Biochemist: The target is a DUF1573 domain-containing protein from Duncaniella: STGLSELASDTLSETLPKVISNTNNIVDVDENIINLEKVQVGSSLHRDVLFSNIGNDTVFINKVVASCNCMELVFMEEYLKPNSDIKAILNYKADTIPESIEGTIHIFYKDFESPSVIQIKGLKIN

The starting nanobody, numbered sequentially like the target, is: QVQLVESGGGLVQAGDSLRLACAASGITFSLYAMGWFRQAPGKEREYIARISGGGDFSYYADSVKGRYTISRDNAKNTAYLQMNSLKPEDTANYYCAASDDASGISSESFYDYWGQGTQVTVSS

Predicted starting complex, target first:
Amino acid sequence: STGLSELASDTLSETLPKVISNTNNIVDVDENIINLEKVQVGSSLHRDVLFSNIGNDTVFINKVVASCNCMELVFMEEYLKPNSDIKAILNYKADTIPESIEGTIHIFYKDFESPSVIQIKGLKIN
Amino acid sequence: QVQLVESGGGLVQAGDSLRLACAASGITFSLYAMGWFRQAPGKEREYIARISGGGDFSYYADSVKGRYTISRDNAKNTAYLQMNSLKPEDTANYYCAASDDASGISSESFYDYWGQGTQVTVSS
């Protein structure tokens, strides 16, 4: 995972959170958390998310499941080669109700039991 | 039996706009993400755009960003591609495709169903 100081130093709406996946040595990282911070009601945003394969085998992405239709995570490639990163795009659309953002995204890998789990947090504001 | 049928292609002049439609049958349309691809003569098929099953999220290839808009009407089981400021380089056969919305993958191999294509020709 990336350090918190790197995330804090990025002042653009895009933050580059990193999710690590390792087929040989997967550590269940307690909930990778992407904090969207404050999001205006009625707005949409996107954010790049890096996925890293630190293992010895190519990892194949099988399925991506979001907890609501207000968000999605989209991969442009279906493979993560050993010791490589790929980029996915997180899309979020805020409704008009100013309340907290809570969601999860599960990424399932072919021939691998444990999904990657990303927790999405934030606050919709007027 | 799942069918995707494209329409709206044709011959237009550079600078014109054109709207393609993709009518779907045989699926529960709102459960499928819809995509558009194109294939120019002598080239590999190229990803253009994707819209989520609910219609809330759209994603575009850099080559068309700002000129094309993908949309859908789930009541009519139809997806659309609005193409503005057309250029001769946009000449291609345009295909719509459907993927299980939960896949979250834009790669061509993850689209389960494909239309037959509709030709768009842009003259200078």

Structural biologist: All the structures and binding effects here come from computation, not from measurement.

Biochemist: Take G104F, in the binder's CDR3. What does the glycine touch, and what does the mutation do?

Structural biologist: G104 makes a backbone hydrogen bond with the target's F75. The mutant is about as likely to bind as the start, by the model. The new ring lies against the target's I61, F75, E77 and E78, so there is room for it, but the added packing may only offset the lost hydrogen bond. We keep the glycine.

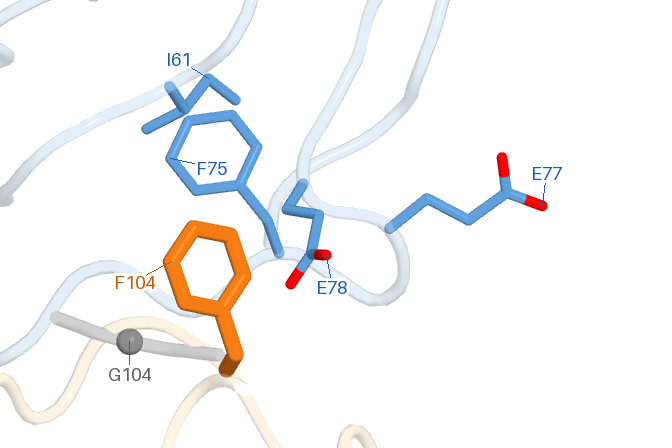
Binder mutation G104F near target I61, F75, E77 and E78, with old side chains gray, new ones orange and target residues blue. The close-ups each come from a single predicted structure, whose polar contacts are dashed; a bond that most other predictions lack is treated as absent in the text.

Biochemist: What about F57P and Y59W in CDR2, with A102T and G104S in CDR3?

Structural biologist: The binder's F57 rests on the target's C70, M71, E72, N91, Y92 and K93, and Y59 on I89. A102 and G104 bond through their backbones to target V64 and F75. This set is expected to hurt badly, and no reliable pose emerges. Losing the broad contact of F57 could be responsible, though the mutations can't be separated.

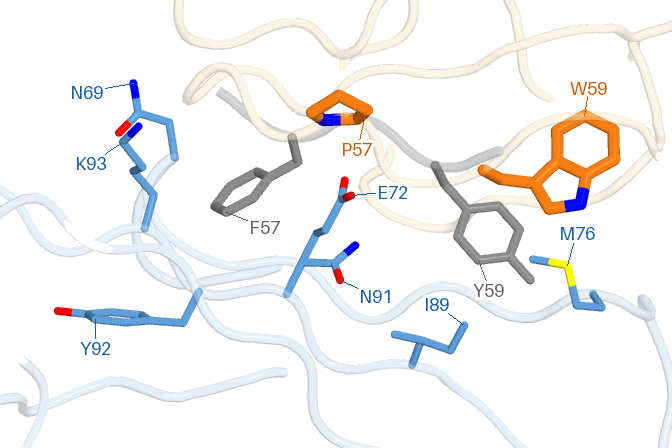
Binder mutations F57P and Y59W, with target E72, I89, N91, Y92 and K93.

Biochemist: And F57Y, Y59T and S109A?

Structural biologist: These replace the same CDR2 rings, plus a CDR3 serine that hydrogen-bonds to the target's E78. By the model, the mutant is far less likely to bind, and its placement is uncertain. Tyrosine keeps a ring at 57, but threonine removes the one at 59 and alanine drops the serine's hydroxyl, so several explanations are possible.

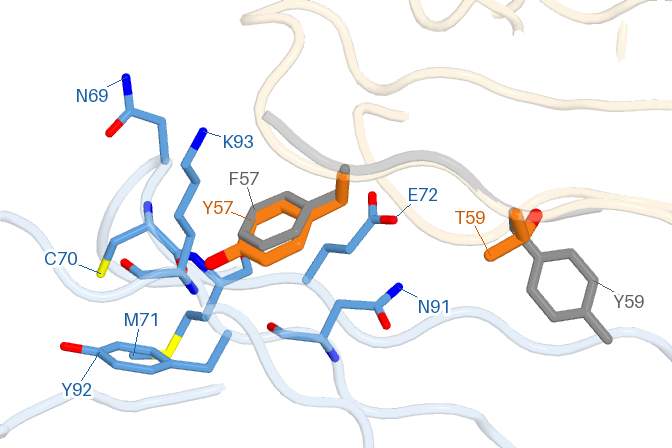
Binder mutations F57Y and Y59T, with target C70, M71, E72, N91, Y92 and K93.

Biochemist: How do A102F, S106N and F110K fare, all in CDR3?

Structural biologist: Beforehand, A102 and S106 make backbone hydrogen bonds with target V64 and F75, respectively, and F110 leans on target E78. The combination is expected to help greatly and becomes the running best. F102 packs against the target's V64, E72 and V74 and bonds to the F75 backbone. N106 bonds to the M76 backbone and touches M76 and E77. K110 forms a salt bridge with E78 and reaches the backbone of I61 and N62, while the binder's unchanged S103 picks up I61, N62 and K63. A ring against valines and a positive charge beside a glutamate both make chemical sense, but the credit belongs to the set.

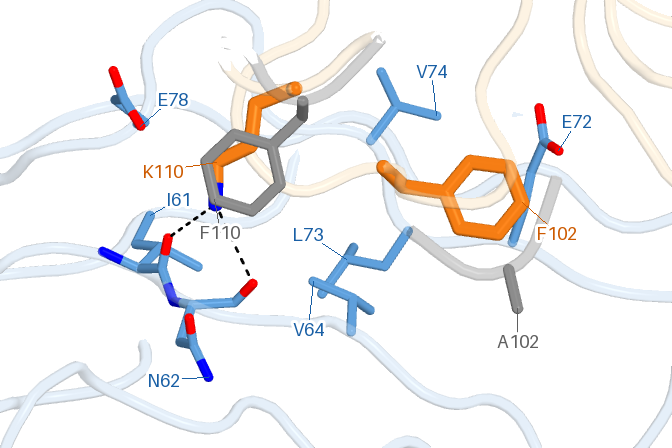
Binder mutations A102F and F110K, with target I61, N62, V64, E72, V74 and E78.

Biochemist: On that new background, what happens with S52D in CDR2, plus D101T, S103I and I105L?

Structural biologist: S52 only grazes the target's E72, D101 touches K63, and S103 has the contacts it just gained. I105 lies on target V74 and M76, with backbone bonds to F75 and M76. The mutant is much less likely to bind, by the model. L105 preserves those contacts and I103 packs against I61, K63, V64 and E78, but D52 and T101 hold nothing steadily. The binder also loses F57's contact with Y92, Y59's hydrogen bond to E72 and K110's to I61. Perhaps an aspartate near E72 is repelled, unsettling CDR2.

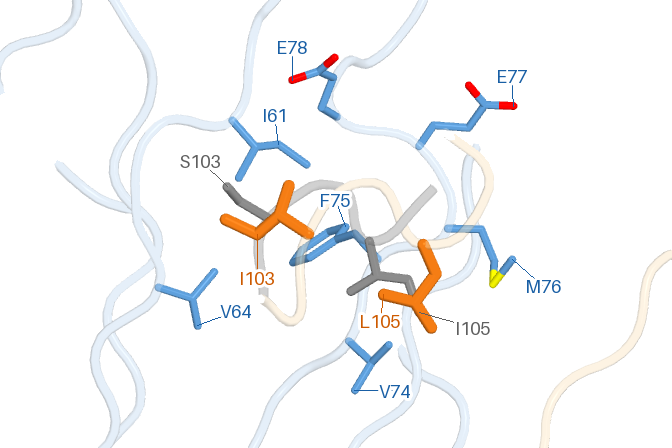
Binder mutations S103I and I105L, with target I61, V64, V74, F75, M76 and E78.

Biochemist: Suppose I105K is the only mutation.

Structural biologist: It replaces the isoleucine that covers the target's V74 and M76 and pairs with the backbone there. This is expected to help, giving a new running best. The pose shifts, and K105 lies against target E78. The binder's S30 and G54 gain hydrogen bonds to N69, and Y59 packs on E72, while Y47 leaves M76 and both Y59 and F102 leave V74. Lysine may suit the acidic surroundings, although the gain could equally come from the rearrangement.

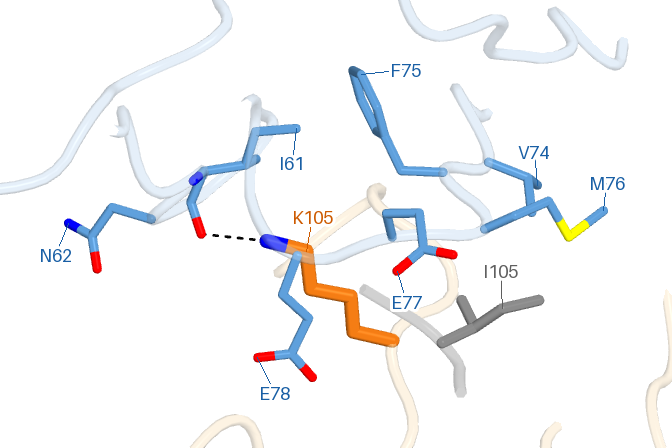
Binder mutation I105K, with target V74, F75, M76, E77 and E78.

Biochemist: With K105 in place, what about G53L, Y59R and D101N?

Structural biologist: G53, in CDR2, just brushes the target's N69. Y59 hydrogen-bonds to E72 and N91, and D101 touches K63 and bonds to the V64 backbone. A large loss in the likelihood of binding is predicted, with no dependable pose. Arginine might seem a good partner for E72, but it may not reproduce the way tyrosine both packs and bonds there. The accompanying mutations could also contribute.

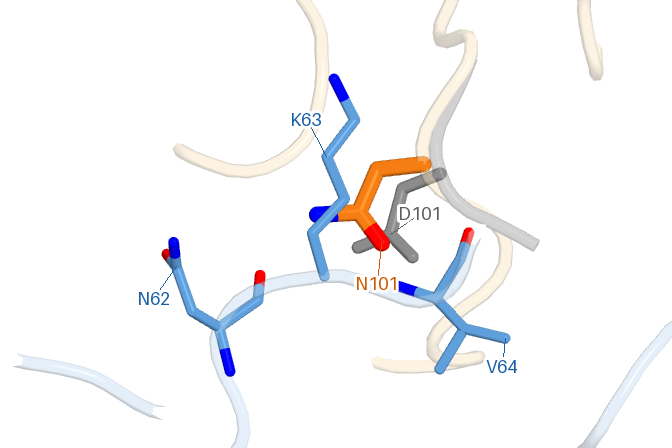
Binder mutation D101N, with target N62, K63 and V64.

Biochemist: And D56Q, in CDR2?

Structural biologist: D56 sits against the target's K93 and forms a salt bridge with it. The mutation is expected to hurt severely, and the model can no longer place the binder with confidence. Glutamine is polar but longer and uncharged. Since nothing else changes, the likely lesson is that this charge pair helps anchor CDR2.

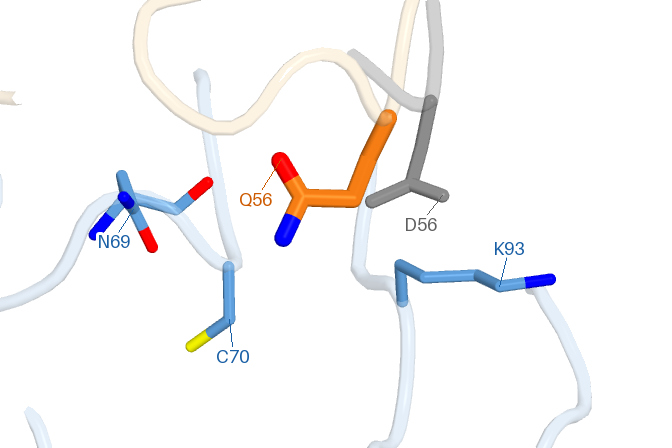
Binder mutation D56Q, with target N69, C70 and K93.

Biochemist: Where do S52N, F57L, S103G and K110E leave us?

Structural biologist: In the running best, S52 skims target E72, and F57 covers E72, N91, Y92 and K93. S103 touches V64 and bonds to the F75 backbone, and K110 bonds to the N62 backbone. By the model, binding becomes far less likely, and no clear pose remains. Leucine lacks the ring's flat face, and glutamate at 110 may be repelled by target E78, but neither is tested alone.

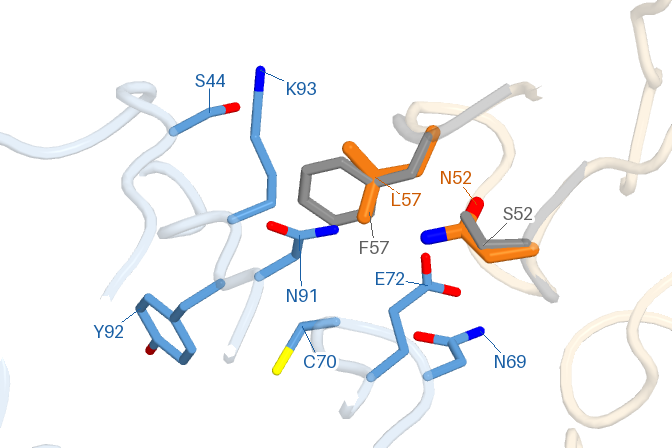
Binder mutations F57L and S52N, with target C70, E72, N91, Y92 and K93.

Biochemist: Then S52D, D101S, F102S and S107T?

Structural biologist: S52 has its faint contact with target E72, D101 meets K63 and V64, and S107 in CDR3 hardly reaches E78. F102 now packs against V64, V65, A66 and E72, with backbone bonds to V64 and L73. Together these are expected to hurt a great deal, leaving the pose undetermined. Serine cannot fill the space of that ring, which is one plausible cause, and aspartate near E72 is another.

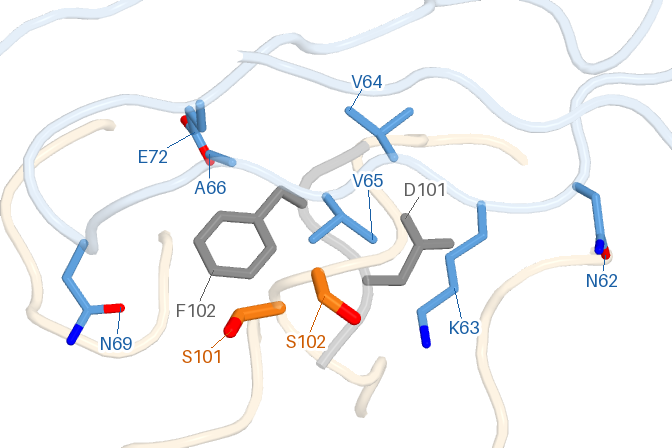
Binder mutations F102S and D101S, with target K63, V64, V65, A66 and E72.

Biochemist: What does the model make of Y59L, D101T, G104K and S107T?

Structural biologist: Y59 bonds to the target's E72 and N91, D101 contacts K63 and V64, and S107 grazes E78. G104 has no stable partner in this pose. The model rates the mutant far less likely to bind and finds no convincing arrangement. Leucine can't make tyrosine's side-chain hydrogen bonds, which may be part of the reason.

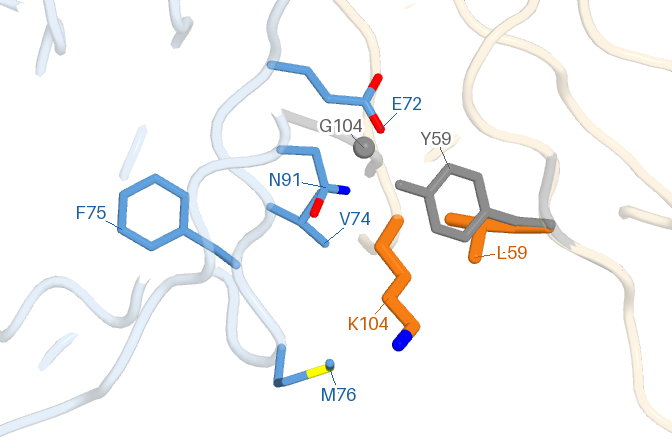
Binder mutations Y59L and G104K, with target E72, V74, F75, M76 and N91.

Biochemist: How about G53N, F102M and G104S?

Structural biologist: Neither glycine does much directly: G53 brushes target N69, and G104 has no lasting contact. F102 sits on the V64 to A66 stretch and E72. The mutations are expected to hurt heavily, and the pose is unresolved. Flexible methionine may be a poor substitute for a rigid ring, or replacing the glycines may reshape the loops.

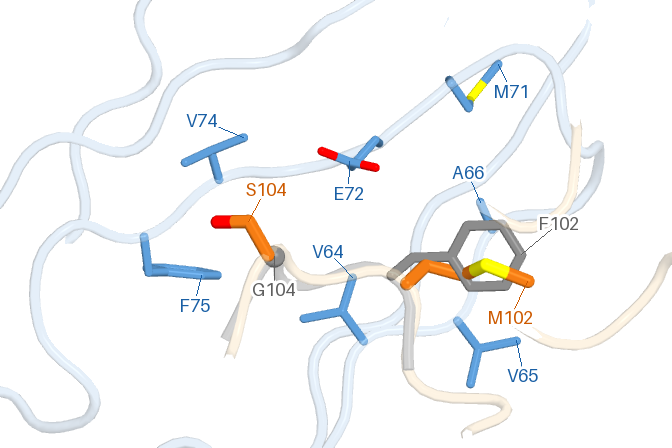
Binder mutations F102M and G104S, with target V64, V65, A66, E72 and V74.

Biochemist: And F57Y with D101E and S103I?

Structural biologist: F57 lies across target E72 and N91 to K93, D101 touches K63 and V64, and S103 meets V64 and F75. This mutant is much less likely to bind, by the model, with no trustworthy pose. F57Y and D101E look conservative, and the contacts don't explain the size of the loss. F57Y and S103I each appear in an earlier unfavorable mutant, but never alone.

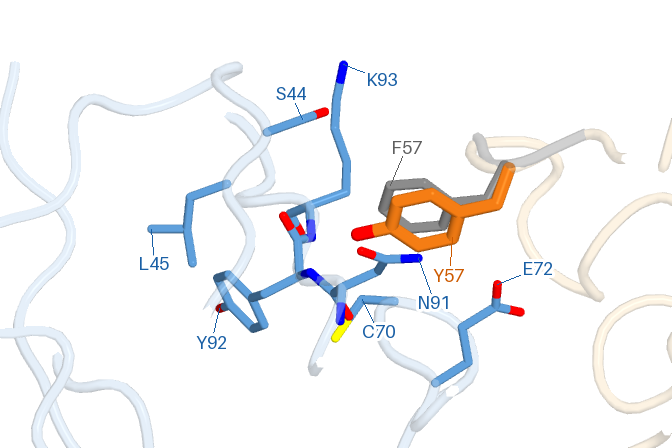
Binder mutation F57Y, with target C70, E72, N91, Y92 and K93.

Biochemist: What follows from G54L, F57N and D100N?

Structural biologist: G54 in CDR2 bonds to the backbone of target N69, F57 covers its usual patch, and D100 in CDR3 forms a salt bridge with target K63. They are expected to hurt sharply, and the binder has no well-defined position. Removing a ring and a charge while adding bulk at a glycine could weaken both loops at once.

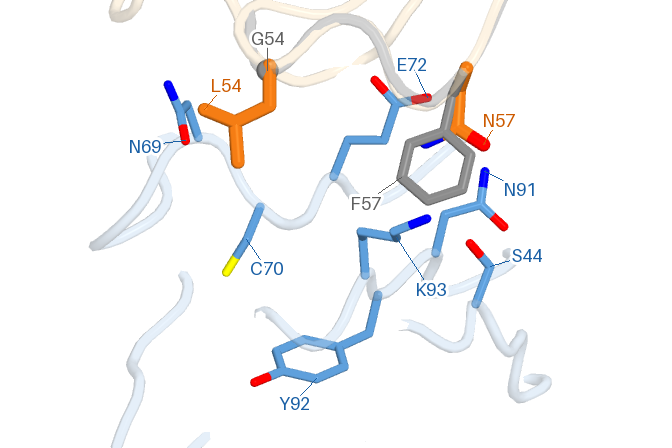
Binder mutations F57N and G54L, with target N69, C70, E72, N91, Y92 and K93.

Biochemist: What about G53P, D101S, K105I and S107K?

Structural biologist: G53 and S107 only skim the target's N69 and E78, respectively. D101 contacts K63 and V64, and K105 lies on E78. By the model, this mutant is more likely to bind, and it becomes the running best. The pose shifts again. The restored I105 packs on target V74 and M76 and bonds to the F75 backbone, while K107 bonds to the M76 backbone and lies against E78. P53 grazes E72, and S101 has no steady partner. The binder's F57 regains C70 and M71, and Y59 trades packing on E72 for V74, while S30 and G54 let go of N69. Possibly K107 takes over the lysine's role near E78, freeing 105 for hydrophobic packing, though no single mutation can be credited.

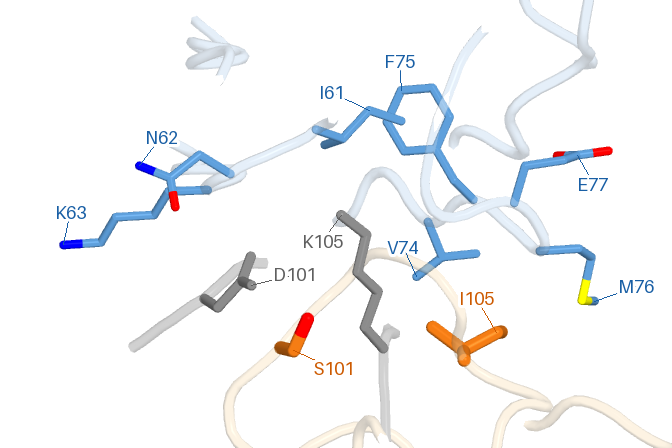
Binder mutations K105I and D101S, with target K63, V74, F75, M76 and E77.

Biochemist: Which design comes out best overall?

Structural biologist: That last one. It carries G53P, D101S, A102F, S106N, S107K and F110K relative to the start. By the model it is far more likely to bind than the starting nanobody, and its interface is predicted with confidence. Its sequence is: QVQLVESGGGLVQAGDSLRLACAASGITFSLYAMGWFRQAPGKEREYIARISPGGDFSYYADSVKGRYTISRDNAKNTAYLQMNSLKPEDTANYYCAASDSFSGINKESKYDYWGQGTQVTVSS

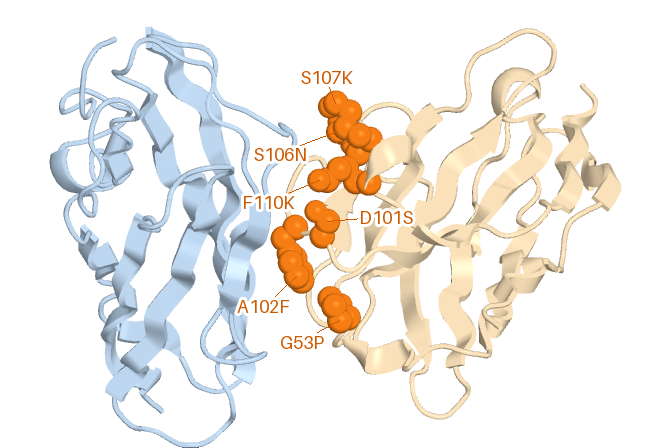
The final complex, with the target pale blue, the binder pale orange and side chains that differ from the start as orange spheres.

Biochemist: So what does this target want from a binder?

Structural biologist: In CDR2, the predictions favor aspartate at 56 to pair with target K93, phenylalanine at 57 across C70 to E72 and N91 to K93, and tyrosine at 59 to bond with E72 and N91. In CDR3, they favor phenylalanine at 102 against V64, E72 and V74, and a backbone that hydrogen-bonds along the target's F75 to E77. I105 and N106 pack around M76, and lysines at 107 and 110 sit by E78. Position 105 can also take lysine in a shifted pose, and 101 need not be acidic.

The predictions argue most directly against swapping the aspartate at 56 for neutral glutamine. They also disfavor replacing the rings at 57, 59 and 102, or putting acids at 52 and 110, near the target's glutamates, although that evidence comes only from mutants with several mutations.